The starting design was an 83-residue minibinder that laid the face of its β-sheet against the strands of the target, a cupin type-1 domain-containing protein from Actinomycetes. All structures and effects on binding described here were computed, and none was measured experimentally.

Target sequence: MEAVALPGGGSFLLLEDSENSEGLFGANRLVLAAGANGTRPHHHTKSTEIFYVLDGTMEFLVDGELSSVRKGGLVVVPPGTVHAFGASADGPAEFFAVLTPGIVRFEYFRQLGRIARGEAEWDSMDELHDRFDVHFDGDPEWR

Starting binder sequence: MKLINVPENPSPGVKKLLKRAEKFLKKAGEPLFAVLLELVGNESEDPDEKIALAVYYERDGRHFLAFLYFKNGKIKIRVLQIT

The two are predicted to dock like this:
């Protein structure tokens, strides 16, 4: 199981790339430090994304609605729906995410890891967003 | 078990996935939820191959995701350990 450090703190475990499931799904588990953002607002054009909170409290923005979601909570994001997420300020949070259909995304996360290690620049992500179906929209100051 | 995105009058394919999940869970563990998923962009002419069921369950203090889907007329199950 591959682990990748994130820029700004936290890490994720790469559970399943869509190639291993013949395009059916991709899955990963993330740990975020207290108050850390996981993503800025974005959407996926092809996939539903499922988030399940394993520990702590997450804050989600989904289609303009902000909510707090504790351990055991589930968030389902349809294709085209703008969303963002992060750990609450109260403590770290852990969750897993599934995208279905899957997108080959492990290299996207590996590039984030390179940035976190000082081995690549943030500009290197510009060309990857369209390739990996990550379309930023909405206010980066979403909370 | 909480059912999410499952319509009140599910298709025969969805009913088959739910029934297969119940059979699987008898030996696999205690379900927490199941989510019906649409496999957008799947080019199959078989409508059953455009859906899947993700079942989250617990066994011996560990959590798993079972992904049930159709392939070549049969239901397949792929299991990931989450915790």
């Amino acid at each position: 199981m591959e682990a990748v450090a994130l820029p700004g703190g936290g890490s994720f475990l790469l559970l399943e790339d869509s190639e291993n499931s013949e395009g059916l799904f991709g899955a990963n588990r993330l740990v975020l430090a207290a108050g850390a953002n996981g993503t800025r607002p974005h959407h996926h054009t092809k996939s539903t994304e499922i988030f399940y909170v394993l520990d702590g409290t997450m804050e989600f923005l989904v289609d303009g609605e902000l909510s707090s979601v504790r351990k055991g909570g589930l968030v389902v994001v349809p294709p085209g729906t703008v969303h963002a997420f992060g750990a609450s300020a109260d403590g770290p949070a852990e969750f897993f995410a599934v995208l279905t259909p899957g997108i080959v995304r492990f290299e996207y996360f590996r590039q984030l890891g390179r940035i976190a290690r000082g081995e690549a620049e943030w500009d290197s992500m510009d060309e990857l967003h369209d390739r990996f179906d990550v379309h930023f929209d909405g206010d980066p100051e979403w909370r | 078990m909480k059912l999410i995105n499952v319509p009140e009058n599910p298709s025969p394919g969805v009913k088959k996935l739910l029934k297969r999940a119940e059979k699987f869970l008898k030996k696999a563990g205690e379900p927490l939820f199941a989510v019906l998923l649409e496999l957008v962009g799947n080019e199959s002419e078989d409508p059953d191959e455009k859906i899947a069921l993700a079942v989250y369950y617990e066994r011996d203090g560990r959590h798993f995701l079972a992904f049930l889907y159709f392939k070549n007329g049969k239901i397949k199950i792929r299991v990931l350990q989450i915790t």

The interface was largely hydrophobic. Binder I4, F33, V35, L37 and Y56 covered target I50, Y52, L74, F96 and T100, while binder F67, Y69 and L80 gathered around target L24 and F25. Binder K71 and R78 formed salt bridges with target E22 and E16, respectively, and the backbone of binder I82 hydrogen-bonded to target R29. This design was the first reference, meaning the best design so far, on which each substitution was made and against which it was judged.

## Trial 1: I82Q

I82Q, in the binder's C-terminal tail, gave a poorer predicted binder. Besides its backbone bond to target R29, isoleucine had rested against target F96. The variant could not be placed reliably on the target, so its contacts were unknown, but a polar amide was plausibly a poor partner for that aromatic ring.

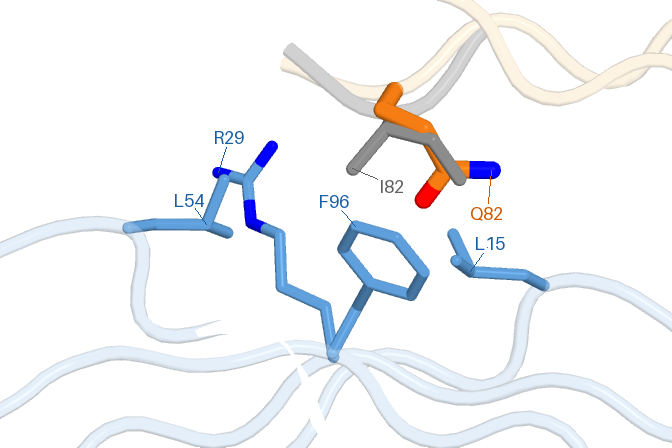
I82Q overlaid on the reference pose near target L15, R29, L54 and F96, with the old side chain gray, the new one orange and target residues blue. These views use one predicted model apiece and draw its polar contacts as dashes; only those that persist from model to model count as bonds in the text.

## Trial 2: Q81V

Predicted binding was essentially unchanged by Q81V, in strand 5. Glutamine had only grazed target L15, and valine found no consistent partner, suggesting that this position contributed little. Binder L39 gained a contact with target P101, but the substitution was not kept.

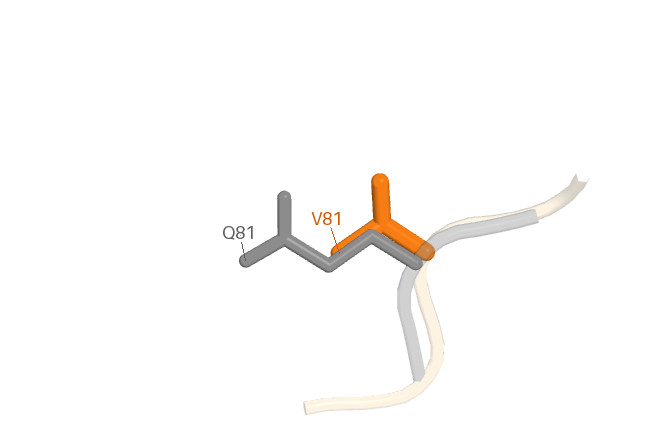
Q81V, with no target residue near enough to be drawn.

## Trial 3: R78H

R78H, also in strand 5, produced a comparable predicted binder and was not adopted. Histidine stayed against target S21 and F25 but lost arginine's salt bridge to target E16 and its hydrogen bond to the backbone of target N20. Those polar links may have offered little net gain over interactions with water.

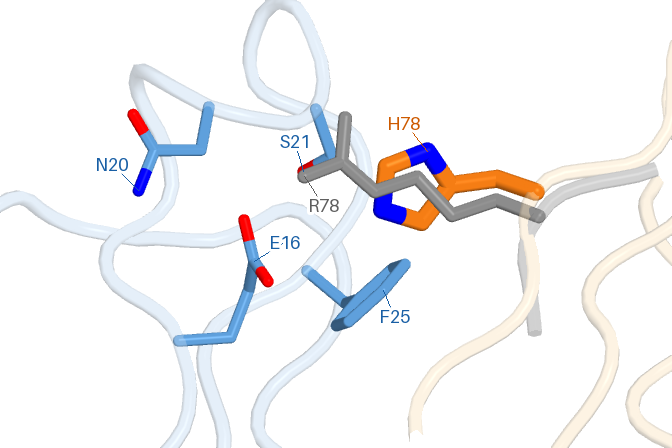
R78H beside target E16, N20, S21 and F25.

## Trial 4: R78I

With R78I, the prediction again stayed about level, and arginine remained. Isoleucine touched only target S21, giving up the contact with target F25 as well as both polar links. The position thus appeared tolerant of quite different side chains.

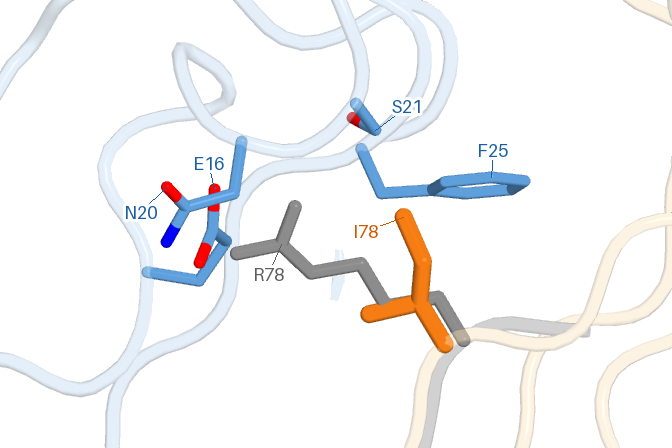
R78I beside target E16, N20, S21 and F25.

## Trial 5: V35Y

The strand 2 substitution V35Y made neither a better nor a poorer predicted binder. Valine had lain against target I50, whereas tyrosine reached target V76, and binder I4 lost contact with target L74. The larger ring seemed to trade one patch of packing for another, and the reference stood.

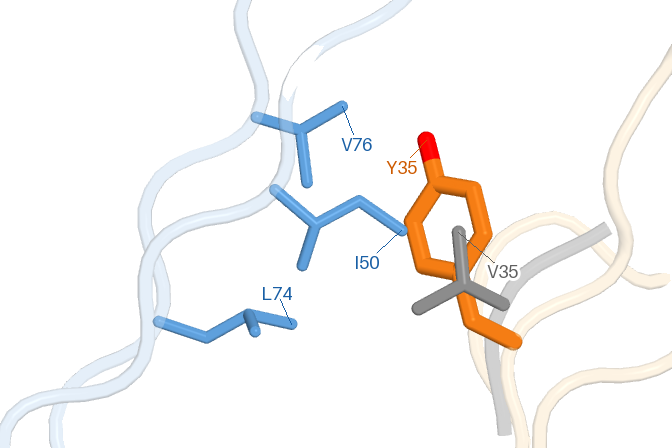
V35Y with target I50, L74 and V76.

## Trial 6: F33L

A poorer predicted binder resulted from F33L, on the same strand. Phenylalanine had leaned on target Y52 and L74, and no dependable binding arrangement emerged for the variant. Because leucine is also hydrophobic, the result suggested that the reach or flat face of the ring mattered.

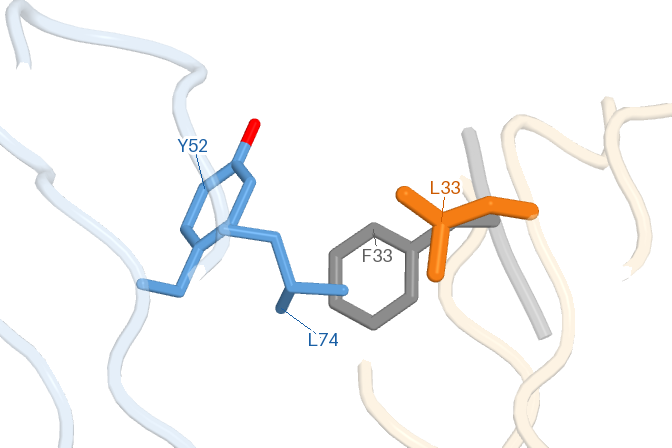
F33L with target Y52 and L74.

## Trial 7: I82H

The I82H variant was a poorer predicted binder than the reference. Its placement was too uncertain to show what became of the contacts with target R29 and F96. Together with I82Q, it pointed to a preference for a nonpolar side chain here.

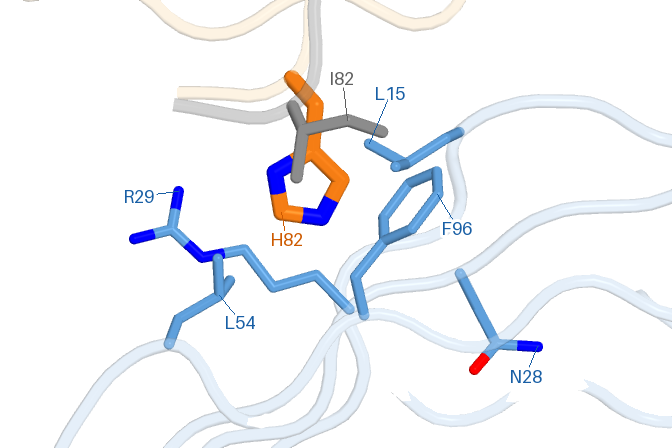
I82H among target L15, N28, R29, L54 and F96.

## Trial 8: L37V

L37V, in strand 2, yielded a far better predicted binder and became the reference. Leucine had contacted target I50 and T100; valine kept T100 and met target T48 instead of I50. Binder V35, L39 and V40 gained contacts with target V76, P101 and K46, respectively, although binder L80 left target F25. The shorter, β-branched valine is well suited to strands and may have let this strand and the following loop settle closer to the target.

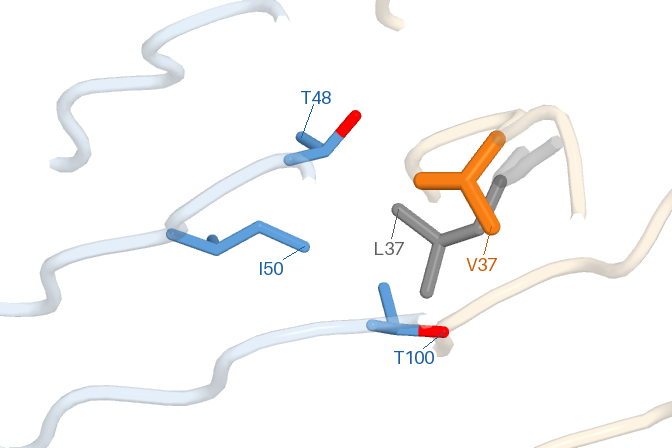
L37V with target T48, I50 and T100.

## Trial 9: L65K

Introducing L65K into strand 4 made the design a poorer predicted binder. Leucine had sat against target F96, while lysine formed a salt bridge with target E16 and the binder shifted. Binder K2, I4 and L32 picked up contacts, but those of binder V35, V37 and L39 with target V76, T48 and P101 disappeared. The charge pair apparently did not repay the disrupted packing.

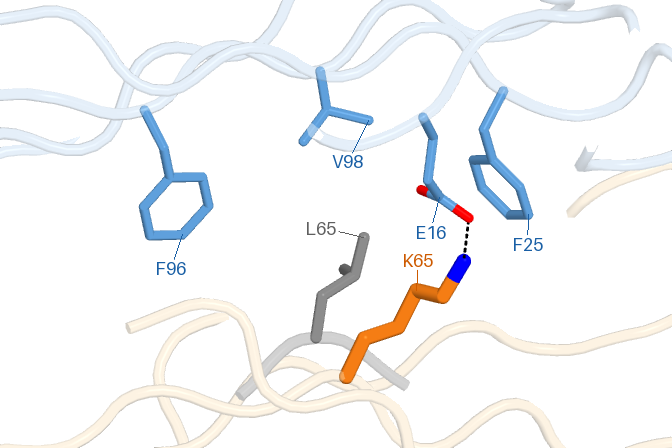
L65K with target E16, F25, F96 and V98.

## Trial 10: L80F

L80F, in strand 5, gave a far poorer predicted binder. In the reference, leucine contacted target F96. Phenylalanine lay instead against target L15, E16 and F25, and binder R78 lost its packing with target S21 and F25. Since position 78 had tolerated change earlier, a poor fit of the bulkier ring and the loss of the F96 contact seemed the likelier causes.

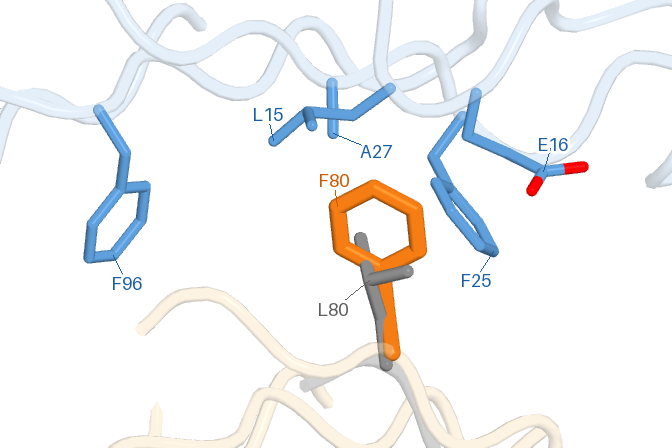
L80F among target L15, E16, F25, A27 and F96.

## Trial 11: V40A

V40A, in the loop after strand 2, left a poorer predicted binder. Valine had rested against target K46, but alanine only brushed that residue and target P101. Binder L65 also lost contact with target F96. A lone methyl group probably offered too little surface to seat this loop.

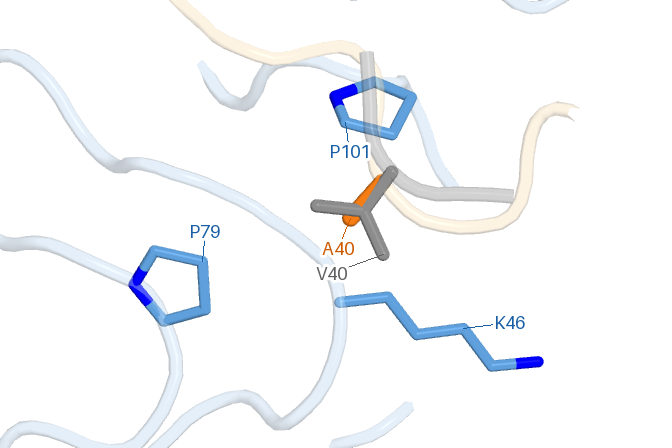
V40A near target K46, P79 and P101.

## Trial 12: F33Y

F33Y made a better predicted binder and was carried forward with L37V. Tyrosine preserved the ring's contacts with target Y52 and L74, and it also touched target G72 and hydrogen-bonded to its backbone. The added hydroxyl likely supplied a polar anchor without sacrificing aromatic packing, consistent with the earlier cost of removing the ring.

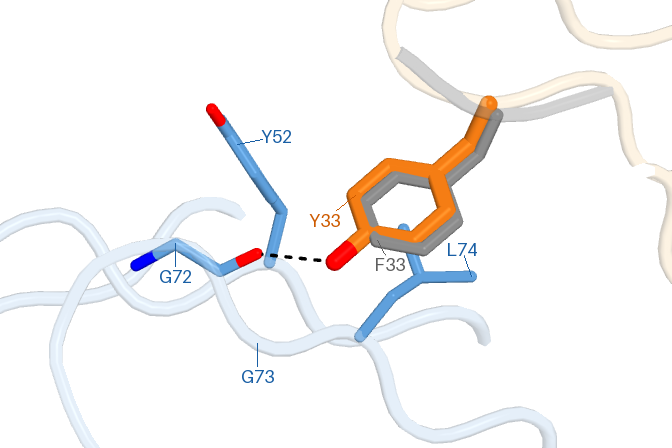
F33Y with target Y52, G72, G73 and L74.

## Trial 13: Y56F

A better predicted binder came from Y56F, in strand 3, and this variant became the reference. Both rings contacted target I50, Y52, L74 and F96, so the contacts alone did not explain the gain. One possibility was that phenylalanine avoided burying a hydroxyl with no partner in this largely nonpolar patch.

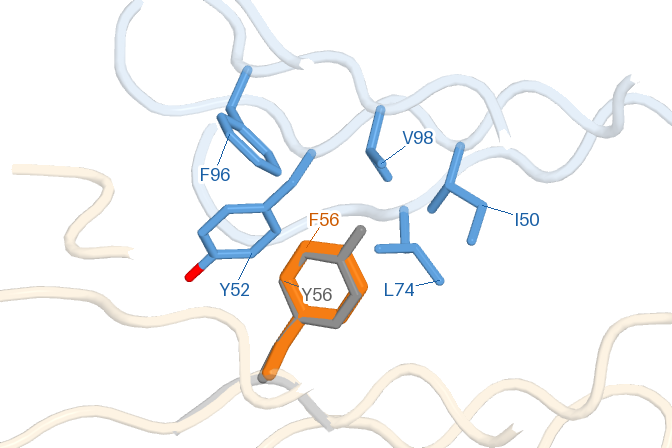
Y56F among target I50, Y52, L74, F96 and V98.

## Trial 14: F56S

F56S turned the new reference into a poorer predicted binder. Serine maintained none of the ring's contacts with target I50, Y52, L74 and F96. Binder H63 also lost its hydrogen bond to target Y52, and binder L65 and L80 came away from target F96. New contacts by binder L65, I82 and T83 apparently could not offset the gap left by a small polar side chain.

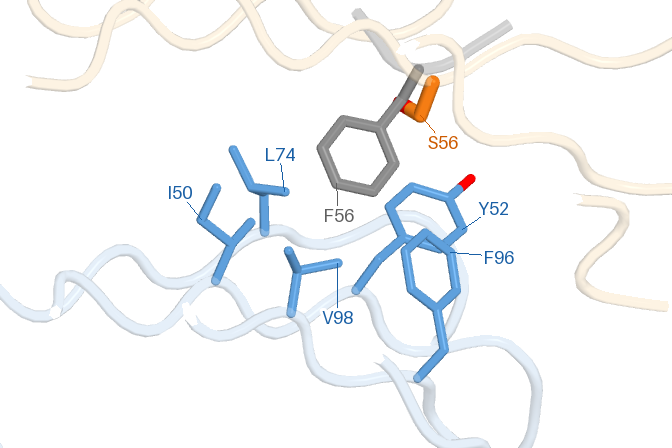
F56S among target I50, Y52, L74, F96 and V98.

## Trial 15: F67I

F67I, in strand 4, had little effect on predicted binding and was not retained. Isoleucine kept the contacts with target L24 and F25 but not T100. Binder I4 and L80 gained contacts with target V76 and F25, respectively, which may have compensated.

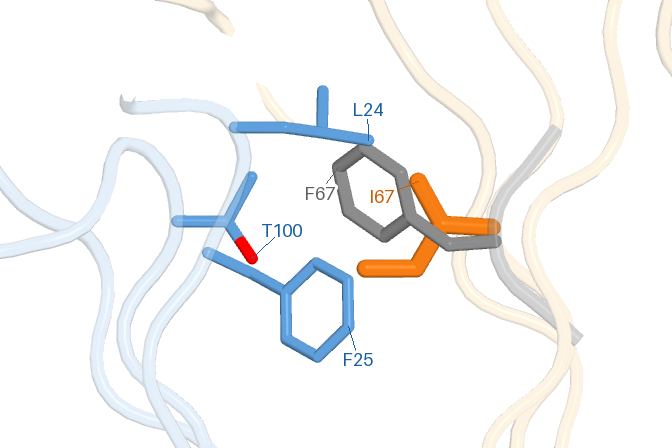
F67I with target L24, F25 and T100.

## Trial 16: F67H

The F67H variant was a similar predicted binder to the reference, which stayed in place. Histidine, like phenylalanine, contacted target L24, F25 and T100. Binder L80 gained target F25, while binder L39 and V40 lost target P101 and K46. This site seemed to accept various fairly bulky side chains, including a more polar ring.

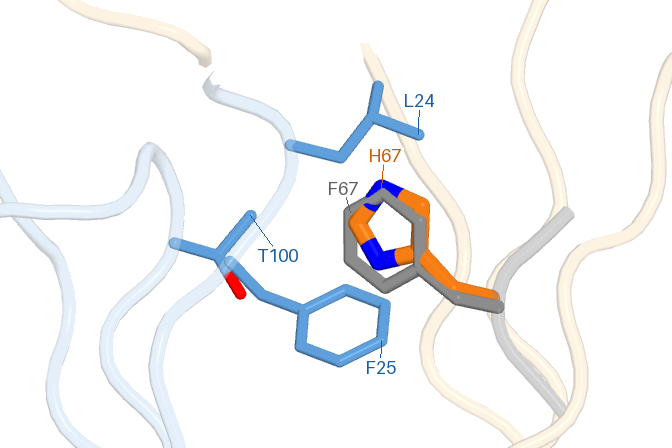
F67H with target L24, F25 and T100.

## Final design and target preferences

The best design combined F33Y, L37V and Y56F. It was a far better predicted binder than the start, and its interface was modeled with confidence.

Final binder sequence: MKLINVPENPSPGVKKLLKRAEKFLKKAGEPLYAVLVELVGNESEDPDEKIALAVFYERDGRHFLAFLYFKNGKIKIRVLQIT

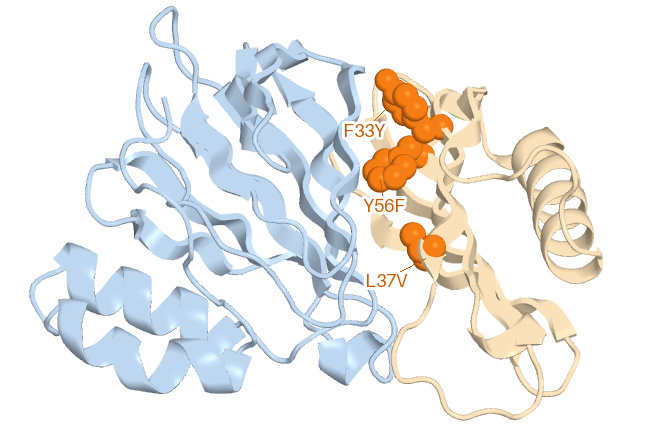
The final complex, with the target pale blue, the binder pale orange and the side chains that differ from the start as orange spheres.

The predictions favored a closely fitted hydrophobic sheet over target I50, Y52, L74 and F96. At binder position 56, phenylalanine was preferred to tyrosine or serine. At position 33, tyrosine was best, probably because its hydroxyl could reach the backbone of target G72. Valine was favored at binder position 37, against target T48 and T100, and at position 40, against target K46. Around target F96, the preferred binder residues were the aliphatic L65, L80 and I82.

Binder positions 35, 67, 78 and 81 tolerated the substitutions tried. The predictions argued against extra bulk at 37 or 80, loss of the ring at 33 or 56, a smaller side chain at 40, and charged or polar replacements at 65 or 82, even where a new salt bridge formed.